Tuning an antibody Fv against a bacterial killer protein

The target is a bacterial plasmid maintenance system killer protein.

Target sequence: MIKPCQIELTKGAEKDIIKVPSYIKEKLLLWVDSVERLGISKIRTIPGYHDEPLKGDRSGQRSIRLNKAYRAIYIENEQKEIVIISIIEVNKHDY

Starting Fv, numbered sequentially along each chain: VH: QVQLVQSGAEVKKPGASVKVSCKGSGYTDDDSKAHWVRQAPGQRLEWIGEIYPNYGVPYYNQKFKGRVTLTVDISASTAYMELSSLRSEDTAVYYCARLVVRRPGGYKKIVWGQGTLVTVSS VL: DVVMTQSPLSLPVTPGEPASISCRSSQSNKQRSSWLRLNWYLQKPGQSPQLLIYGAFVRASGVPDRFSGSGSGTDFTLKISRVEAEDVGVYYCMQRVQLSPTFGQGTKVEIK

Backbone model:
Amino acid sequence: MIKPCQIELTKGAEKDIIKVPSYIKEKLLLWVDSVERLGISKIRTIPGYHDEPLKGDRSGQRSIRLNKAYRAIYIENEQKEIVIISIIEVNKHDY
Amino acid sequence: QVQLVQSGAEVKKPGASVKVSCKGSGYTDDDSKAHWVRQAPGQRLEWIGEIYPNYGVPYYNQKFKGRVTLTVDISASTAYMELSSLRSEDTAVYYCARLVVRRPGGYKKIVWGQGTLVTVSS
Amino acid sequence: DVVMTQSPLSLPVTPGEPASISCRSSQSNKQRSSWLRLNWYLQKPGQSPQLLIYGAFVRASGVPDRFSGSGSGTDFTLKISRVEAEDVGVYYCMQRVQLSPTFGQGTKVEIK
């Protein structure tokens, strides 16, 4: 039985989202709906999101690509009956 | 084109049960949720519950837990809602709804059935 | 349990003028990112509800750009920049908190 996922955003991520273009808001909300509907494990298998762990000082965080210019950073906190997915940043890529 | 067609109106006596069907056609994502909502005369919309078709896992509004059962027949593309121990306050139009994402990165649309009037009277 | 409170409950409008509908959640700051799960629906007379806005501010497919949503925390707003005759009906906000959606009582928009 796969635990359900619930998405939340930090206050910092909420401020980030205000600044991004509308089409990025839409892509993030689609990812949110998909994770809550299908679970994070299944969504990680979708290659287009490029879901990858971060390293070094950011170990424990993961990145998804919303497009060539934007990414979202999240952490996963598994609890007894639910997985909490906290989006902590939504910003431009460092490419 | 996604359509949801519900079974016809029902008249029931108090204490009986009713089973409303909701058949989908067109593009249907097997992983999408089916939602059930009702609206009593002159009242706001009220969420009853939801079910994931591929997993068969229902979630119920606590108000209805114990009296409502949601099921899906995947091969028939049909969701069902059964409400037992009917009371006069259960008289309402019952709607099914499904979330559809038609295009990658695109848009979100909720498709609704036409509604099923259930009347509970002696 | 979360209560969604809409204001006003009745909104007579003149075509061409703006309209604004408020929605307040009784769930103060306890669930973060409440806006993610805040939707607006329009139910025209004799019809099923239709989705207008999801995620507080994202227009659903086919919804004209005169409709916009905003808000965060517990306070949300639906605006119609120029009301048209086809915009009449009952508008509902809905929020899913702890996986159980709750609807507001509705705002009836009608032409003066």

All structures and binding changes here come from computed predictions of each variant's interface, not from measurement.

Round 1 makes the replacement D30P in heavy CDR1. Taken alone, it may well give tighter binding than the starting design. Heavy Asp30 has no consistent partner, whereas proline rests against target Ile46, and a nonpolar ring plausibly suits that neighbour better than a carboxylate. The variant becomes the parent, the design on which further replacements are made.

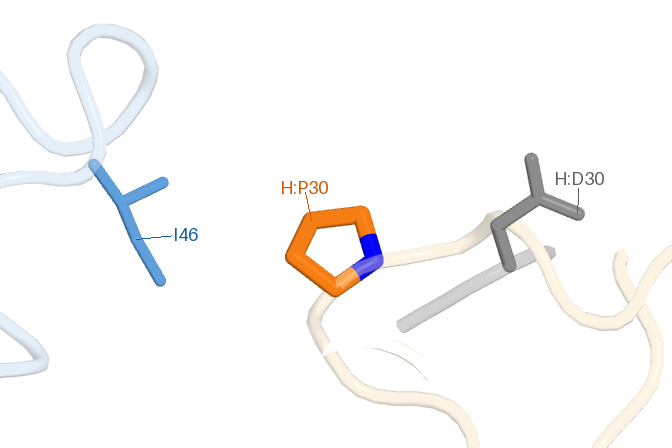
Heavy D30P beside target Ile46, with the old side chain gray, the new one orange and the target blue. The close-ups each come from a single predicted structure, whose polar contacts are dashed; some don't hold up in repeat predictions, and the text doesn't count them.

Round 2 tries K108R in heavy CDR3, and the binder is predicted to match the parent. Both residues make a backbone hydrogen bond to target Glu26, while the packing moves from target Leu30 to Glu26. Exchanging one long cation for another seems an even trade, and the parent stays.

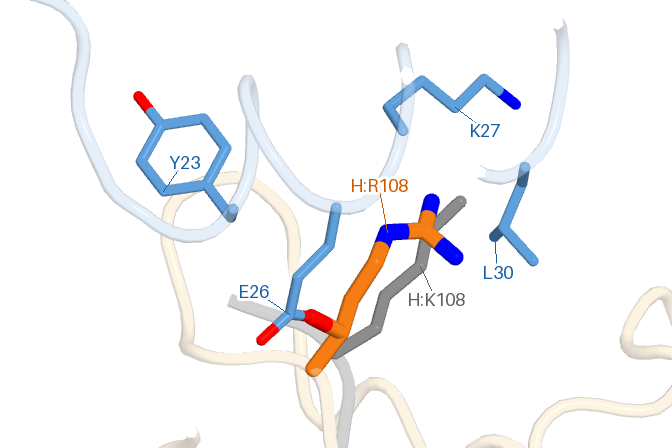
Heavy K108R with target Tyr23, Glu26, Lys27 and Leu30.

Round 3 pairs Y52L in heavy CDR2 with R96E in light CDR3. According to the prediction, the variant binds far worse than the parent. Heavy Tyr52 hydrogen bonds to target Asp33 and lies against target Arg37 and Leu38, while light Arg96 forms a salt bridge with the same aspartate. Leucine lacks the hydroxyl, and glutamate would be expected to repel the acid. The variant cannot be placed reliably on the target, so either could be responsible, and both are dropped.

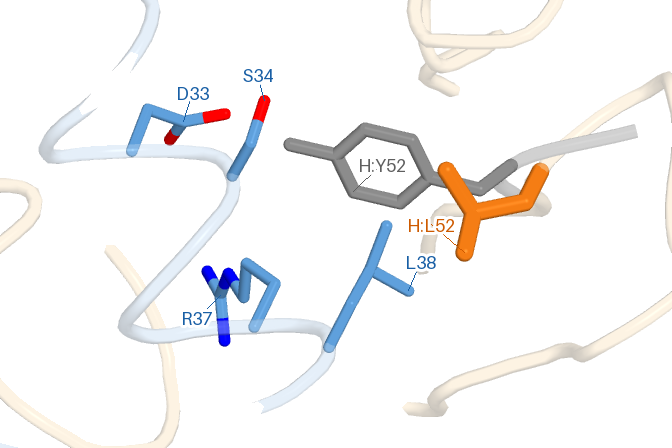
Heavy Y52L with target Asp33, Ser34, Arg37 and Leu38.

Round 4 tests light R96S, which by itself may well bind far less tightly than the parent. Serine removes a positive charge from beside target Arg37, but cannot supply the salt bridge to target Asp33 or arginine's long packing surface. No dependable binding geometry emerges, suggesting that those interactions outweigh the repulsion. Light Arg96 stays.

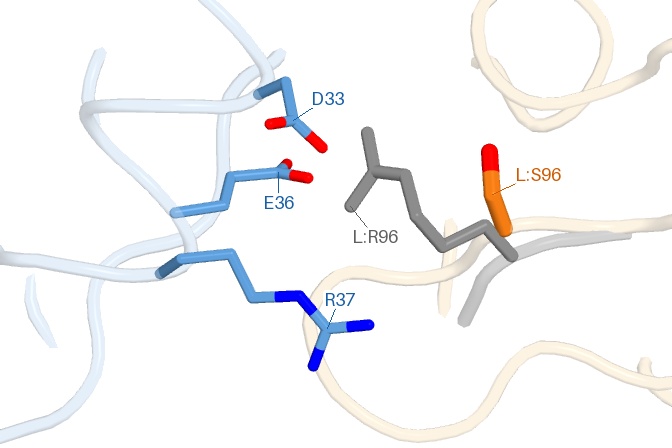
Light R96S with target Asp33, Glu36 and Arg37.

Round 5 combines heavy G105N, heavy Y107R and light Q98G, all in the CDR3 loops. This binder is predicted to underperform the parent and is set aside. The original residues only graze target Tyr23, Glu26 and Arg37, respectively, and the variant's placement is uncertain, so the contacts do not explain the loss.

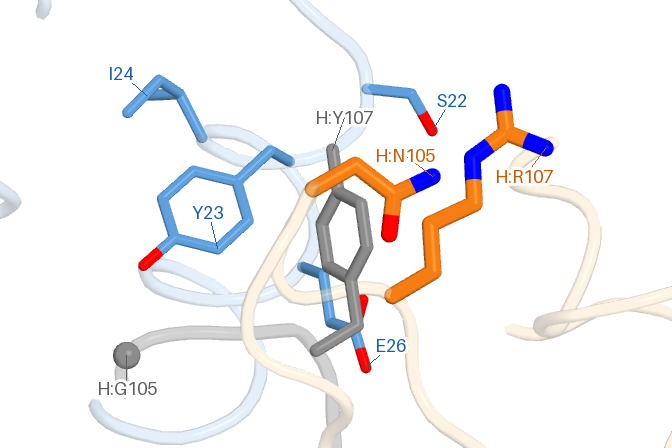
Heavy Y107R and G105N with target Ser22, Tyr23, Ile24 and Glu26.

Round 6 introduces heavy D31T and light R32K, one in each CDR1. The prediction has this variant binding better than the parent. Heavy residue 31 trades a hydrogen bond to target Tyr49 for packing against target Ser34. Light Arg32 sits near the like charge of target Lys11, whereas the new lysine lies against target Glu8, as light Ser33 now does too. Reduced repulsion may contribute, though neither replacement is isolated. Both are carried forward.

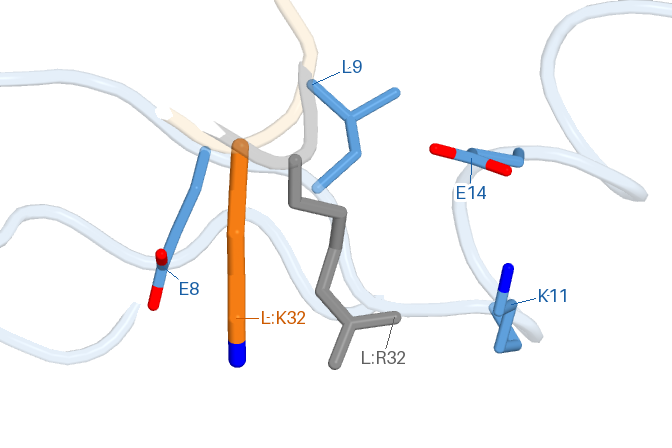
Light R32K with target Glu8, Leu9, Lys11 and Glu14.

Round 7 makes L99D in light CDR3, which on its own may well weaken binding greatly. Light Leu99 makes a backbone hydrogen bond to target Arg37, and the variant has no trustworthy pose. Aspartate could in principle keep a backbone bond, so the cause is unclear. The parent is unchanged.

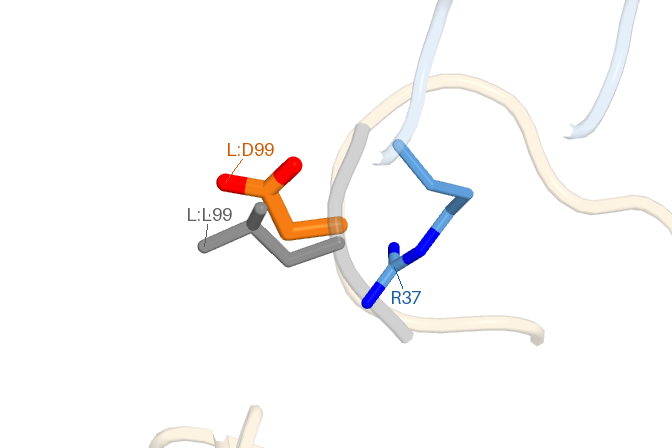
Light L99D beside target Arg37.

Round 8 joins heavy Y107R and light L99D with V58I in the light framework. The binder is predicted to fall far short of the parent. Heavy Arg107 turns packing against target Glu26 into a salt bridge, light residue 58 moves from target Lys25 to Glu26 and Leu29, and light Asp99 loses hold of target Arg37. The whole Fv shifts, separating heavy Pro30 and Thr31 from their partners and light Trp35 from target Leu9. The local gains apparently fail to repay these losses, and the set is discarded.

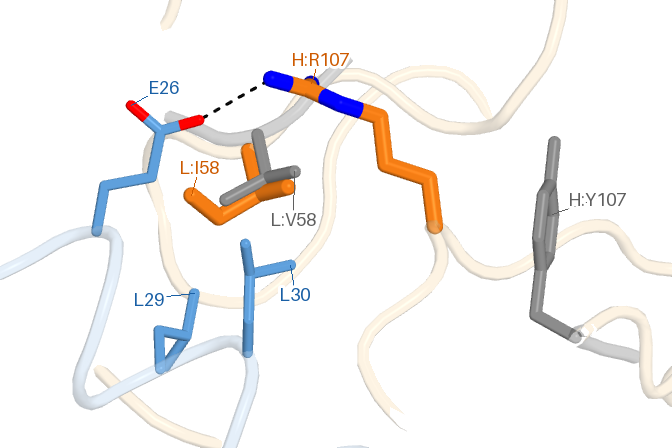
Light V58I and heavy Y107R with target Glu26, Leu29 and Leu30.

Round 9 pairs heavy Y107R with S33N in light CDR1. By the prediction, the variant binds better than the parent. Where tyrosine simply leans on target Glu26, heavy Arg107 adds a salt bridge and reaches target Tyr23. Light Asn33 keeps serine's hydrogen bond to the backbone of target Leu9, packs against that residue and adds a hydrogen bond to target Glu14, probably because the amide reaches further than a hydroxyl. Both enter the parent and share the credit.

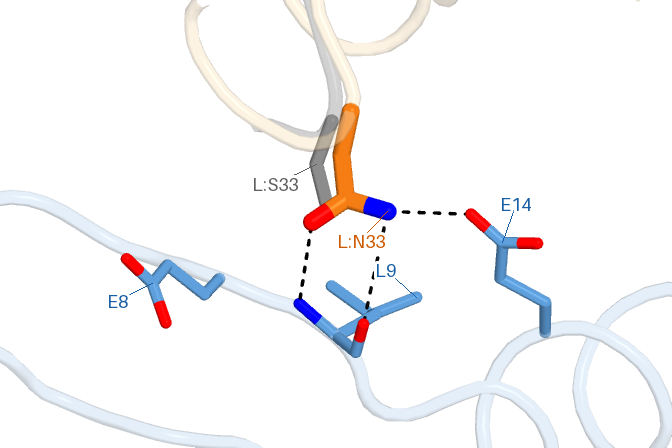
Light S33N with target Glu8, Leu9 and Glu14.

Round 10 tries N29L in light CDR1 with light V58I. Together they may well bind the target far less tightly than the parent. Light residue 29 has no lasting contact in either form, and light Ile58 keeps target Lys25 but loses Leu29. Further away, heavy Thr31 leaves target Ser34, and heavy Tyr52 and Tyr59 lose interactions with target Arg37. The harm therefore seems largely indirect, and the pair is not kept.

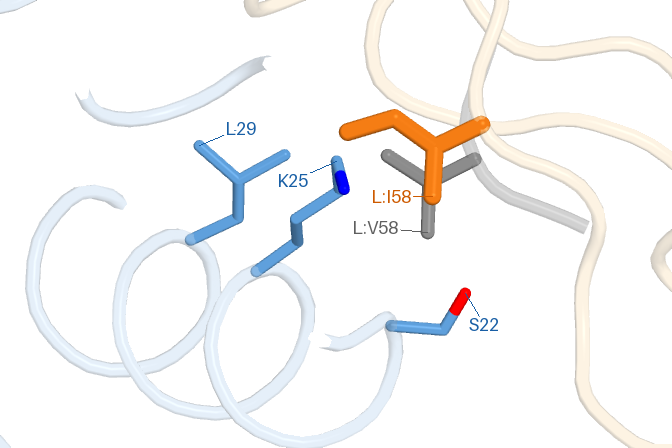
Light V58I with target Ser22, Lys25 and Leu29.

Round 11 combines heavy T31Y with light L99I, and the binder is expected to underperform the parent by a wide margin. The two positions lose their respective contacts with target Ser34 and Arg37, and the Fv shifts, costing heavy Tyr52, Arg107 and Lys108 some packing. The tyrosine may be too bulky, or the branched isoleucine may disturb its loop. The parent stands.

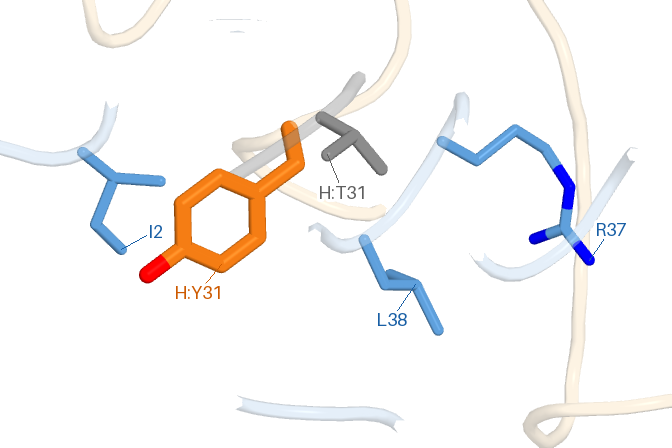
Heavy T31Y with target Ile2, Arg37 and Leu38.

Round 12 makes heavy K108L and light V58I. The computed binding is better than the parent's. Heavy Leu108 keeps lysine's contact with target Leu30 and adds packing and a backbone hydrogen bond at target Glu26, suggesting that this site needs a hydrocarbon surface more than a charge. Light Ile58 again lets go of target Leu29, but light Leu36 picks it up. Both replacements are adopted, their separate effects unknown.

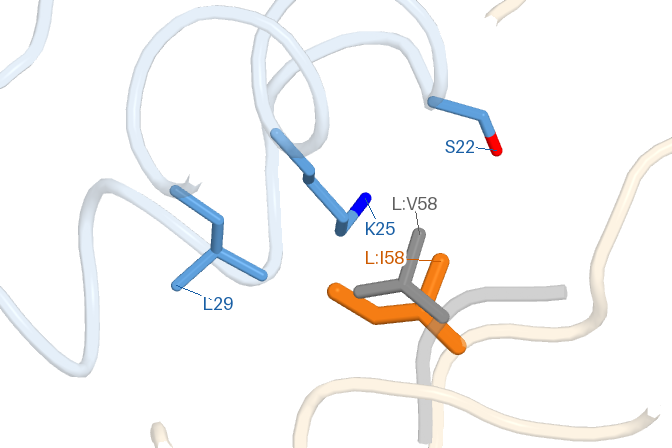
Light V58I near target Ser22, Lys25 and Leu29.

Round 13 couples heavy R107P with Y54I in light CDR2, and the variant may well bind about as tightly as the parent. Proline gives up the salt bridge and only brushes target Tyr23 and Glu26. Isoleucine loses tyrosine's hydrogen bond to target Glu26 but still packs against it and target Leu29. These polar links appear dispensable here, but with no gain the parent is retained.

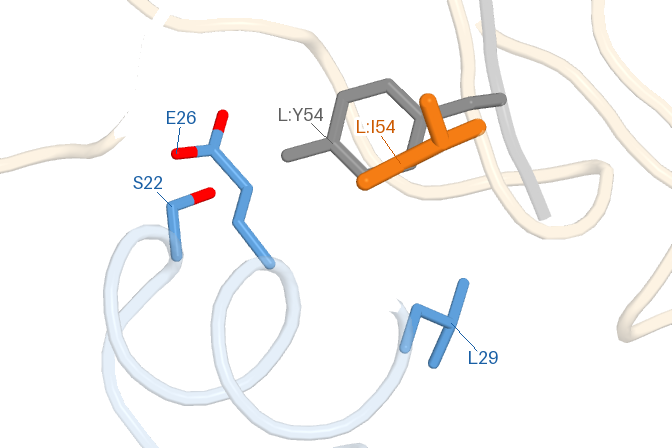
Light Y54I with target Ser22, Glu26 and Leu29.

Round 14 brings together D29Q and P30Q in heavy CDR1 and R37N in the light framework. The binder is predicted to trail the parent badly. In the parent, heavy Asp29 pairs with target Lys27, heavy Pro30 meets target Ile46, and light Arg37 both bridges to target Glu36 and hydrogen bonds to the backbone of target Ile7. Neutral amides cannot form salt bridges, a likely cost, although the variant's pose is too uncertain to confirm it. None is kept.

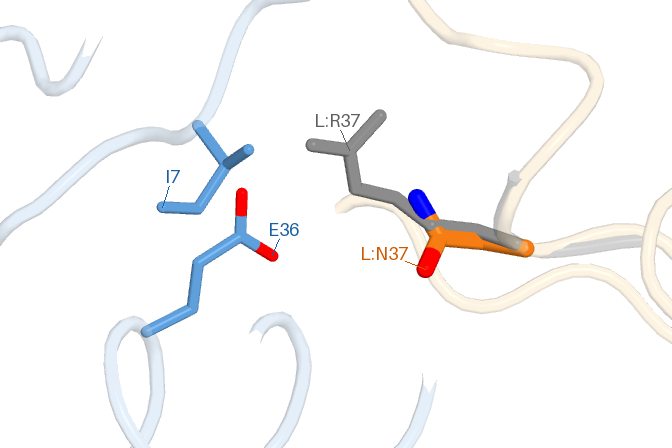
Light R37N with target Ile7 and Glu36.

Round 15 tests heavy G105N with light L99D. According to the prediction, binding is about the same, so the parent stays. Heavy residue 105 still skims target Tyr23, and light Asp99 this time preserves the backbone hydrogen bond to target Arg37. Set beside rounds 7 and 8, this suggests that aspartate is tolerated when the surrounding sequence keeps the loop in place.

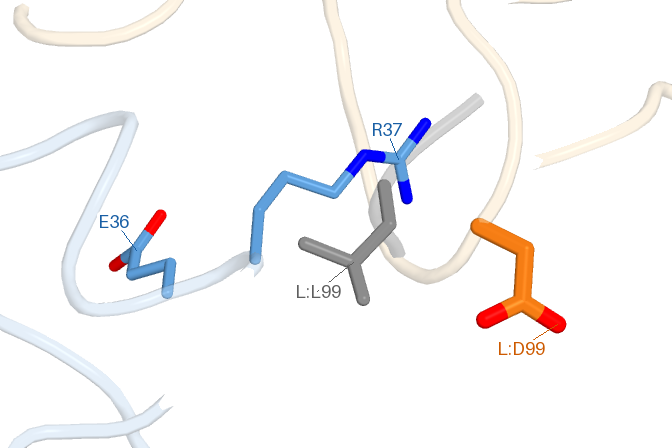
Light L99D with target Glu36 and Arg37.

Round 16 makes L36G in the light framework along with light Y54R. The variant may well bind much more weakly than the parent. Glycine removes leucine's packing against target Leu9 and Leu29. Light Arg54 keeps tyrosine's contact with target Leu29 but leaves target Glu26 for a salt bridge with target Asp33, which loses its hydrogen bond to heavy Tyr52. Lost hydrophobic cover and competition for the aspartate are both plausible causes, and the pair is rejected.

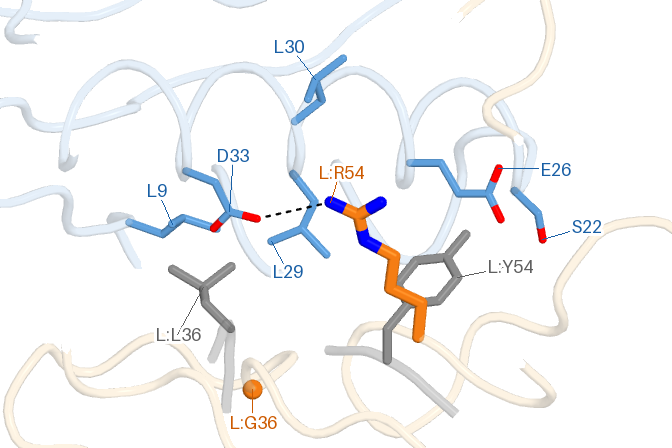
Light Y54R and L36G with target Leu9, Glu26, Leu29 and Asp33.

Round 17 introduces G106K in heavy CDR3, A60M in the light framework and P101Y in light CDR3. This binder is predicted to outbind the parent. Heavy residue 106 stays at the edge of target Tyr23, and light Met60 just reaches target Glu26. Light Tyr101 hydrogen bonds to target Asp33, where proline had no steady partner. Elsewhere, heavy Glu50 no longer crowds that like-charged aspartate, heavy Leu99 meets target Leu30, and light Leu99 packs against target Arg37. The new hydroxyl offers the most direct explanation but is not tested separately. All three are kept.

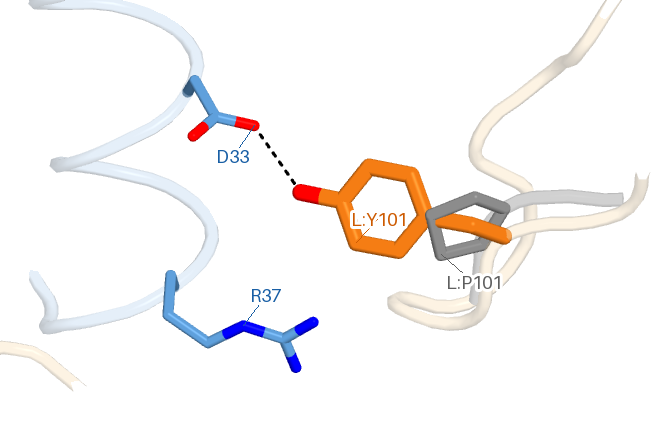
Light P101Y with target Asp33 and Arg37.

The round 17 variant is the best design overall, with a confidently modelled interface and far better predicted binding than the start. It carries heavy D30P, D31T, G106K, Y107R and K108L, and light R32K, S33N, V58I, A60M and P101Y.

Final sequence: VH: QVQLVQSGAEVKKPGASVKVSCKGSGYTDPTSKAHWVRQAPGQRLEWIGEIYPNYGVPYYNQKFKGRVTLTVDISASTAYMELSSLRSEDTAVYYCARLVVRRPGKRLKIVWGQGTLVTVSS VL: DVVMTQSPLSLPVTPGEPASISCRSSQSNKQKNSWLRLNWYLQKPGQSPQLLIYGAFIRMSGVPDRFSGSGSGTDFTLKISRVEAEDVGVYYCMQRVQLSYTFGQGTKVEIK

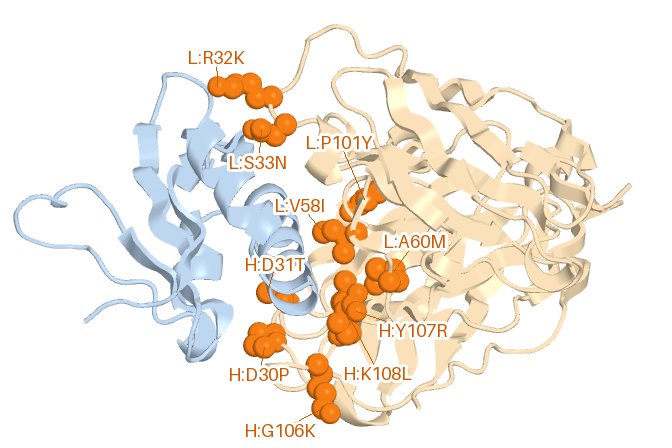
The whole final complex, with the target pale blue, the binder pale orange and side chains that differ from the start as orange spheres.

The predictions favor a binder built around target Asp33, Glu36 and Arg37. Arginine at light 96 has the clearest support, and evidence from combined replacements also favors arginine at light 37 and hydrogen-bonding tyrosines at heavy 52 and light 101. Light 99 should keep its backbone bond to target Arg37, with leucine the safest residue tried.

Around this core, they favor nonpolar packing: heavy Pro30 against target Ile46, light Leu36 against target Leu9 and Leu29, and heavy Leu108 along target Glu26. The best design also uses heavy Asp29 opposite target Lys27, a compact heavy Thr31, and light Lys32 and Asn33 along target Glu8, Leu9 and Glu14. Heavy 107 appears more forgiving.

The predictions argue against removing or reversing the charge at light 96 and, less certainly, against a bulky heavy 31 or a glycine at light 36. A new salt bridge is not expected to help when established contacts elsewhere are lost with it.